A glutamine on a helix of the target, a DUF4177 domain-containing protein from Deinococcus, is the landmark of this site: the starting nanobody meets it with CDR1, CDR2 and framework residues together. All structures and binding outcomes here are computer predictions, not measurements.

Target sequence: MVTTEERLELVGGVWAYQDRLATAFNEISVLEQMGEEGWELTGFGPLVLSFRRPEDAALRTRWTYERQQGRFTQKLRQELEGAGWLYVGSWMGTYHYFKRPA

Starting nanobody: QVQLQESGGGLVQPGGSLRLSCSASGSIFRIIWMGWYRQALGKQRELVANIDSDGYPEYIDSVKGRFTISRDNAKNMVYLQMNSLKPEDTAVYFCNAFVQLPGTFYGSEDYWGQGTQVTVSS

Numbering runs sequentially along each chain and follows no antibody scheme. The glutamine is target Q74, surrounded by binder W33, Y37, L47, N50 and E58. Nearby, target R71 forms salt bridges with binder D52 and D54, and target R77 with binder D110. CDR3 also reaches across the target's strands, at T42 to F44 and Y87 to S90. Each design is built on the best one so far, called the parent sequence.

With N50F, Y56I, Q100M and F105L, predicted binding comes out weaker than for the parent sequence. In the parent, N50 rests against target Q74, Y56 against target R71 and F105 against target T42, while Q100 hydrogen-bonds to the backbone of target S90. Methionine lacks the amide for that bond, and phenylalanine may crowd Q74. The design has no reliable pose, so these are inferences from the old contacts.

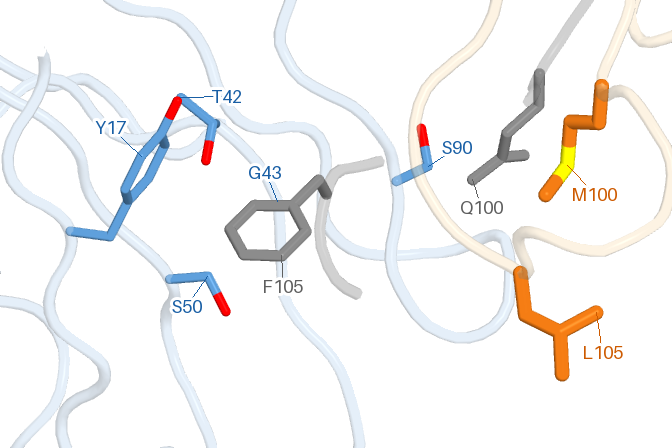
Binder changes F105L and Q100M near target Y17, T42 and S90, with old side chains gray, new ones orange and target residues blue. The close-ups each come from a single predicted structure, whose polar contacts are dashed; a bond that most other predictions lack is treated as absent in the text.

For Y106E and D110E, predicted affinity is diminished versus the parent sequence. Binder Y106 lies over target G43 and F44, and its backbone bonds to that of target T42. Glutamate could keep the backbone bond, but it puts a charge where a ring was packed. D110E preserves the charge facing target R77, though its extra length may misalign the salt bridge.

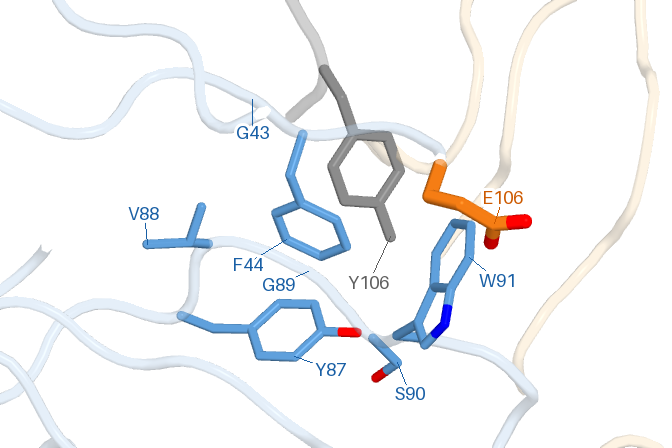
Y106E beside target G43, F44 and the strand from Y87 to W91.

Under E58D, F98D, P102S and S108N, modelled binding to the target is worse. Binder E58 hydrogen-bonds to the backbone of target Q74 and K75, which the shorter aspartate may fail to reach. F98D removes a ring nestled among target F72, R77 and Y87. Binder S108 also leans on Y87, whereas P102 has no lasting contact.

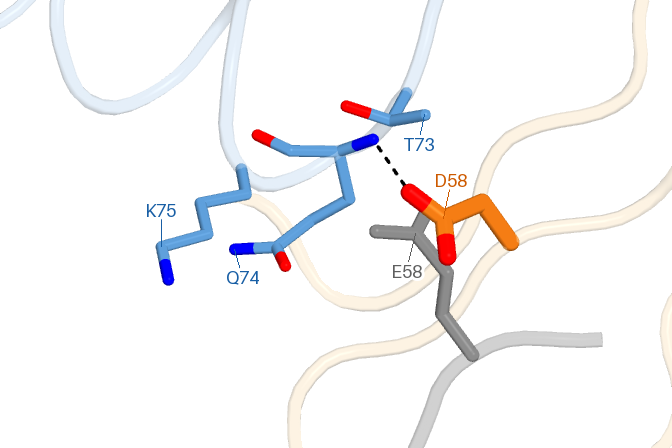
E58D beside target T73, Q74 and K75.

With T104V, Y106W and G107V, computed binding comes out weaker than for the parent sequence. Binder T104 only grazes target G43 and F44, where Y106 packs, and G107 grazes target V88. Glycine allows backbone shapes and close approaches that valine resists, so the loop may be distorted, but the larger ring could equally be responsible.

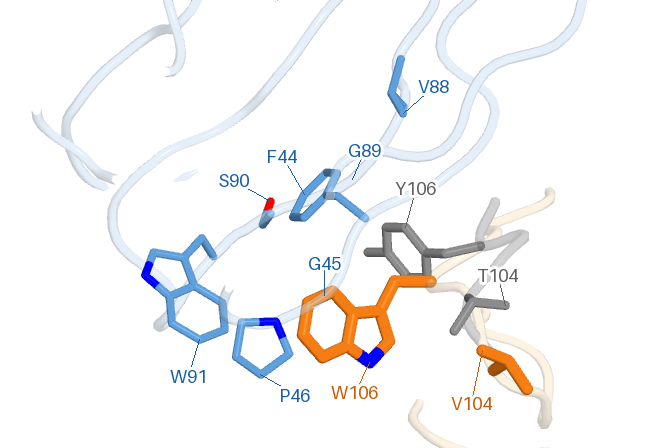
Y106W and T104V near target F44, G45, V88 and W91.

For W33L, N50Y, Y106S and D110Q, expected affinity falls below that of the parent sequence. Binder W33 spreads over target F72, T73, Q74 and R77, a surface leucine would cover less fully, while N50Y adds bulk beside Q74. Serine gives up the ring over target G43 and F44, and glutamine removes the charge paired with R77. Any of these could contribute.

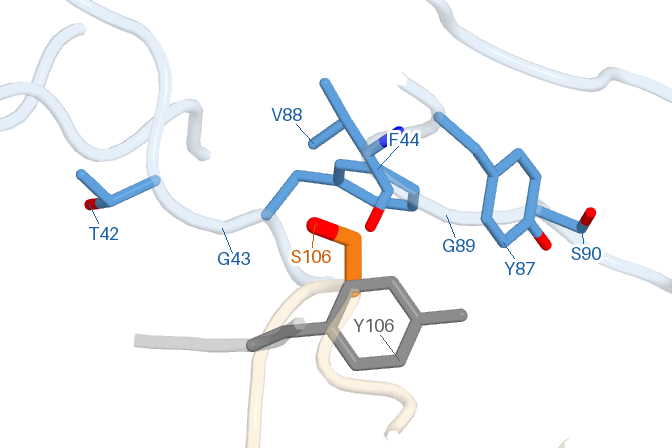
Y106S near target T42, G43, F44 and V88.

Under W33S, E58V and F105I, binding is predicted to be worse. Serine leaves most of the tryptophan's space empty, and valine's side chain cannot hydrogen-bond to the backbone of target Q74 and K75. Both plausibly loosen the hold on the helix, although F105I also alters the residue resting on target T42.

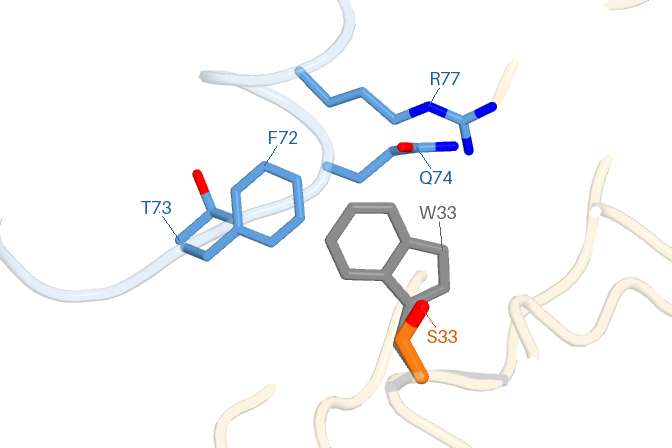
W33S beside target F72, T73, Q74 and R77.

With Y106Q, G107D and S108V, modelled binding comes out weaker than for the parent sequence. This stretch of CDR3 runs from target G43 and F44 across to V88 and Y87. Trading away its ring and adding a charge probably suits that largely nonpolar surface poorly, but the new pose is too uncertain to confirm it.

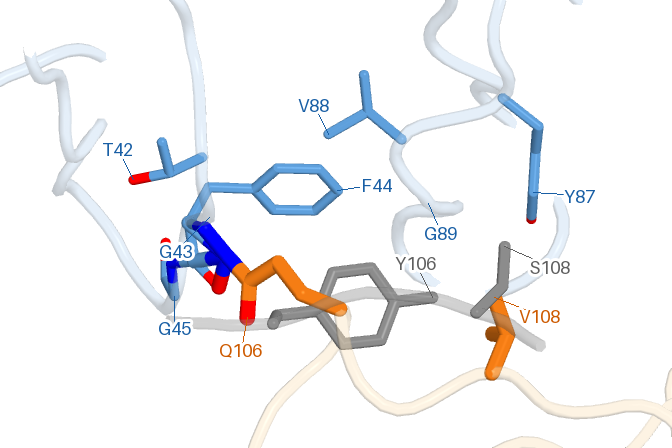
Y106Q and S108V near target T42, F44, Y87 and V88.

For Y56F, F98Y, Y106H and D110E, predicted affinity is again diminished. Each change looks conservative: rings remain available for target R71, F72 and F44, and an acid for target R77. Yet histidine is smaller and more polar than tyrosine, and glutamate is longer than aspartate, so modest mismatches may accumulate.

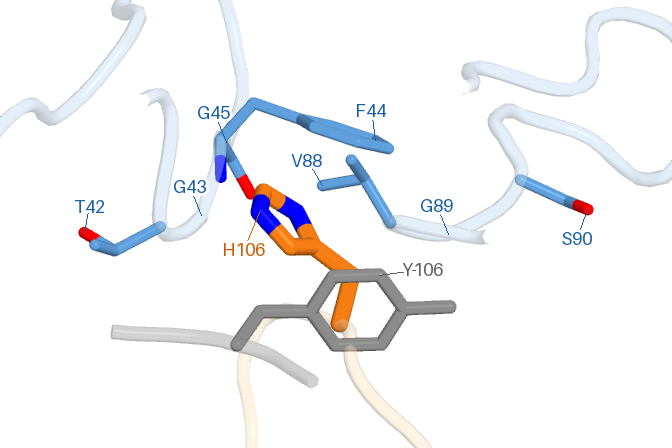
Y106H near target T42, G43, F44 and V88.

Under F98E, Q100H and G107F, computed binding is worse. Glutamate might seem a natural partner for target R77, but it sacrifices the ring that also meets target F72 and Y87. Histidine may miss the bond Q100 makes to target S90, and phenylalanine needs far more room than glycine beside target V88.

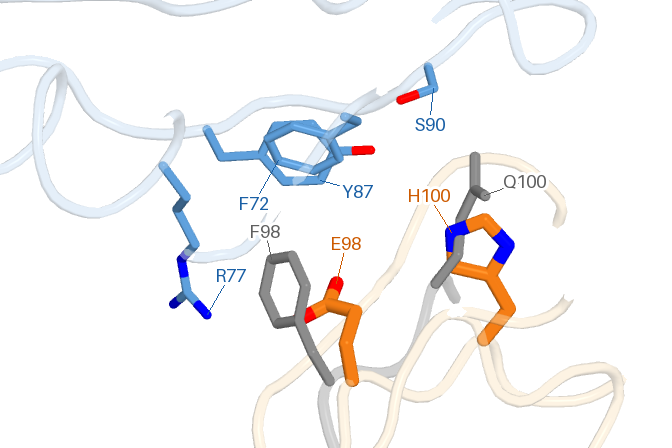
F98E and Q100H near target F72, R77, Y87 and S90.

With W33V and T104I, predicted binding comes out weaker than for the parent sequence. Binder T104 hardly reaches target G43 and F44, whereas W33 has broad contact around target Q74. Lost packing at position 33 is therefore the likelier cause, though the two changes are not separated.

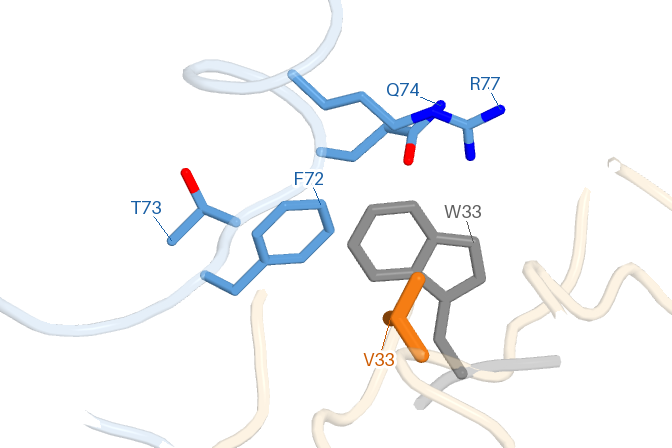
W33V beside target F72, T73, Q74 and R77.

For F98Y and F105N, predicted affinity is retained at about the level of the parent sequence. Tyrosine keeps the packing on target F72 and R77 and adds a hydrogen bond to R77, but no longer rests on target Y87. Binder N105 merely brushes target T42 and K99. Gains and losses may cancel, and the starting nanobody remains the parent sequence.

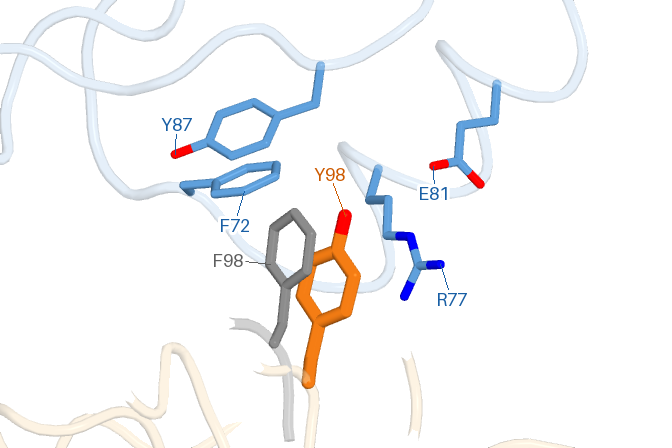
F98Y among target F72, R77, E81 and Y87.

Under W33N, T104V, Y106W and S108A, modelled binding is better, and all four changes are carried forward. The pose shifts. Binder W106 now lies against target T42, L86, V88 and K99, and the backbone bond from position 106 to T42 gives way to one between binder G107 and target V88. A108 stays on target Y87, V104 has no steady contact, and N33 only skims target F72 and Q74. Binder L47 leaves Q74, and D52 loses its salt bridge to target R71.

A better fit along the strands seems to outweigh the losses around the helix. T104V and Y106W fared worse earlier alongside G107V, which casts suspicion on that valine, although W33N and S108A also distinguish the two designs.

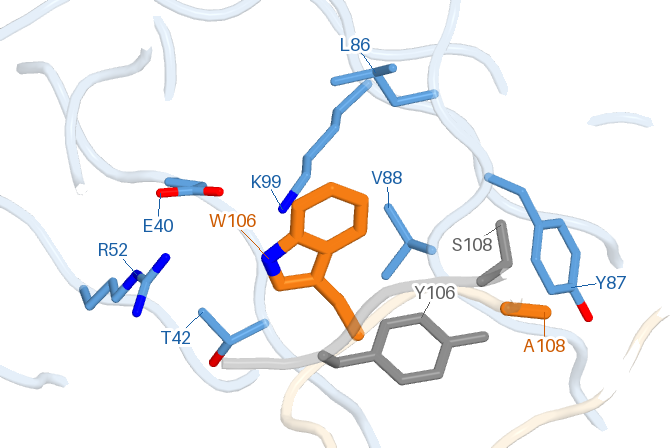
Y106W and S108A near target T42, L86, Y87, V88 and K99.

With F105H and G107V, computed binding comes out weaker than for the new parent sequence. Binder F105 has only glancing contact with target T42 and G43, but G107 now pairs backbone to backbone with target V88. A branched side chain may obstruct that close approach.

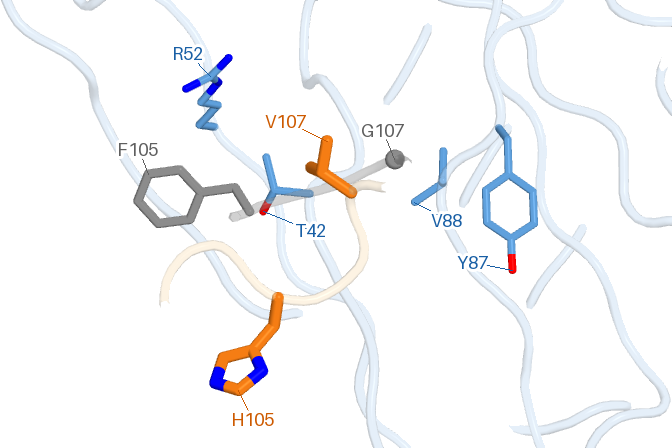
G107V and F105H near target T42, R52, Y87 and V88.

For R30G and D110G, expected affinity is greatly diminished versus the parent sequence. Binder R30 scarcely reaches target S90, while D110 holds the salt bridge to target R77. Losing that pair is the most direct explanation, though the new glycines could also make both loops more flexible.

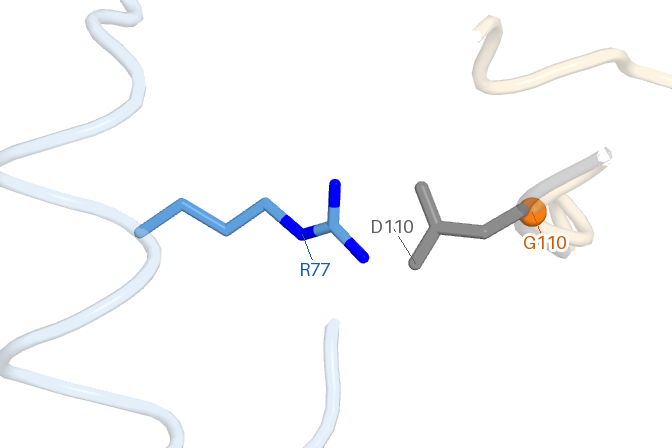
D110G beside target R77.

Under E58G, F105W, G107S and D110R, predicted binding is far worse. Glycine removes the side chain bonded to the backbone of target Q74 and K75, and arginine puts a positive charge opposite target R77. Serine may also disturb the pairing with target V88, and tryptophan adds bulk near target T42. With no dependable pose, the loss cannot be apportioned.

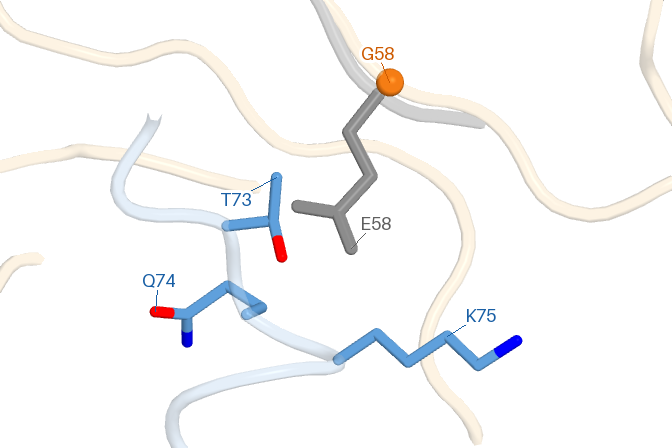
E58G beside target T73, Q74 and K75.

With Y56F and F105L, modelled binding comes out stronger than for the parent sequence, and both changes are kept. Binder F56 still lies against target R71 but loses the tyrosine's hydrogen bond to it. L105 makes only faint contact with target T42, and binder L47 returns to target Q74. Apart from that recovered packing, the contacts do little to explain the gain.

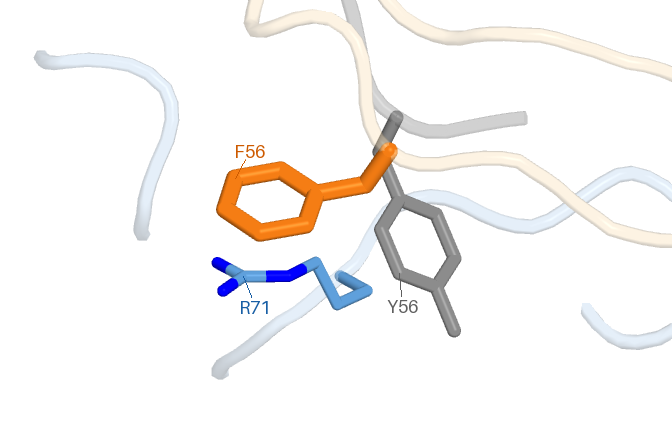
Y56F beside target R71.

For I32D, F56Y and L105H, predicted affinity is improved, and this design becomes the parent sequence. The pose shifts again. Where binder I32 packed against target F72 and Y87, D32 hydrogen-bonds to the backbone of target S90. Binder N33 takes up contact with F72 and bonds to Y87, while R30 bonds to the backbone of target F44. H105 settles on target Y17, and the restored Y56 stays on target R71.

In exchange, binder F98 leaves target F72, and W106 leaves target T42 and V88. The new polar network in CDR1 plausibly repays those losses, but no single change can take the credit.

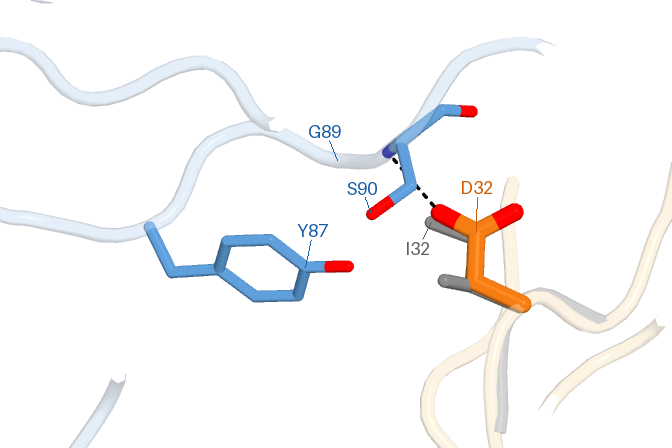
I32D near target Y87, G89 and S90.

Under D32L and N33F, computed binding is far worse, so the parent sequence stands. Binder L32 rests on target Y87 and F33 on target F72, T73 and Q74, but neither side chain can form the former hydrogen bonds to S90 and Y87. As the pose moves, binder Y37 gains bonds to target Q74 and Q78, and G107 to target V88. However, binder R30 loses its bond to target F44, N50 its bond to Q74, and F98 its packing on V88. Added hydrophobic surface appears a poor substitute for the polar network.

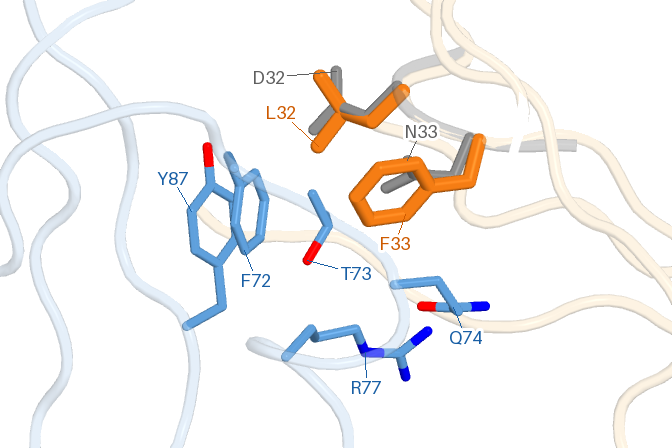
N33F and D32L near target F72, T73, Q74 and Y87.

The best design overall carries I32D, W33N, T104V, F105H, Y106W and S108A. It is predicted to bind far better than the starting nanobody, with moderate confidence in its modelled interface.

Final sequence: QVQLQESGGGLVQPGGSLRLSCSASGSIFRIDNMGWYRQALGKQRELVANIDSDGYPEYIDSVKGRFTISRDNAKNMVYLQMNSLKPEDTAVYFCNAFVQLPGVHWGAEDYWGQGTQVTVSS

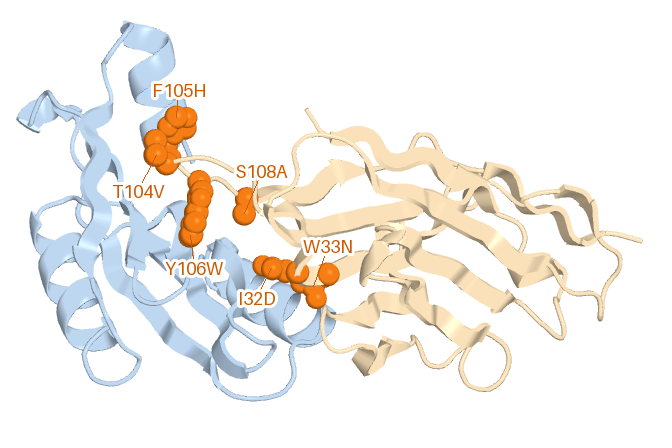
The whole final complex, with the target pale blue, the binder pale orange and side chains that differ from the start as orange spheres.

The predictions favor a binder that holds both the helix and the neighboring strands. At the helix, they favor glutamate at binder position 58 to reach the backbone of target Q74 and K75, with L47 and N50 against Q74, and aspartate at 110 to pair with target R77. An aromatic ring suits position 56, against target R71, and position 98, against target R77, Y87 and V88. Phenylalanine and tyrosine both appear acceptable at each.

Along the strands, the favored CDR1 is polar: R30 and D32 bond to the target backbone at F44 and S90, and N33 to target Y87. In CDR3, Q100 bonds to the backbone of target V88, and the large ring of W106 covers target G43 and F44, followed by the small G107 and A108. Position 105 is more permissive, with histidine finding target Y17.

The predictions argue against replacing binder E58 or D110, even with the other acid, and against an acid at 98, a small or charged residue at 106, any side chain at 107, or hydrophobic replacements for D32 and N33 together. Because every design combines several changes, these preferences are patterns across designs, and none is established for a position on its own.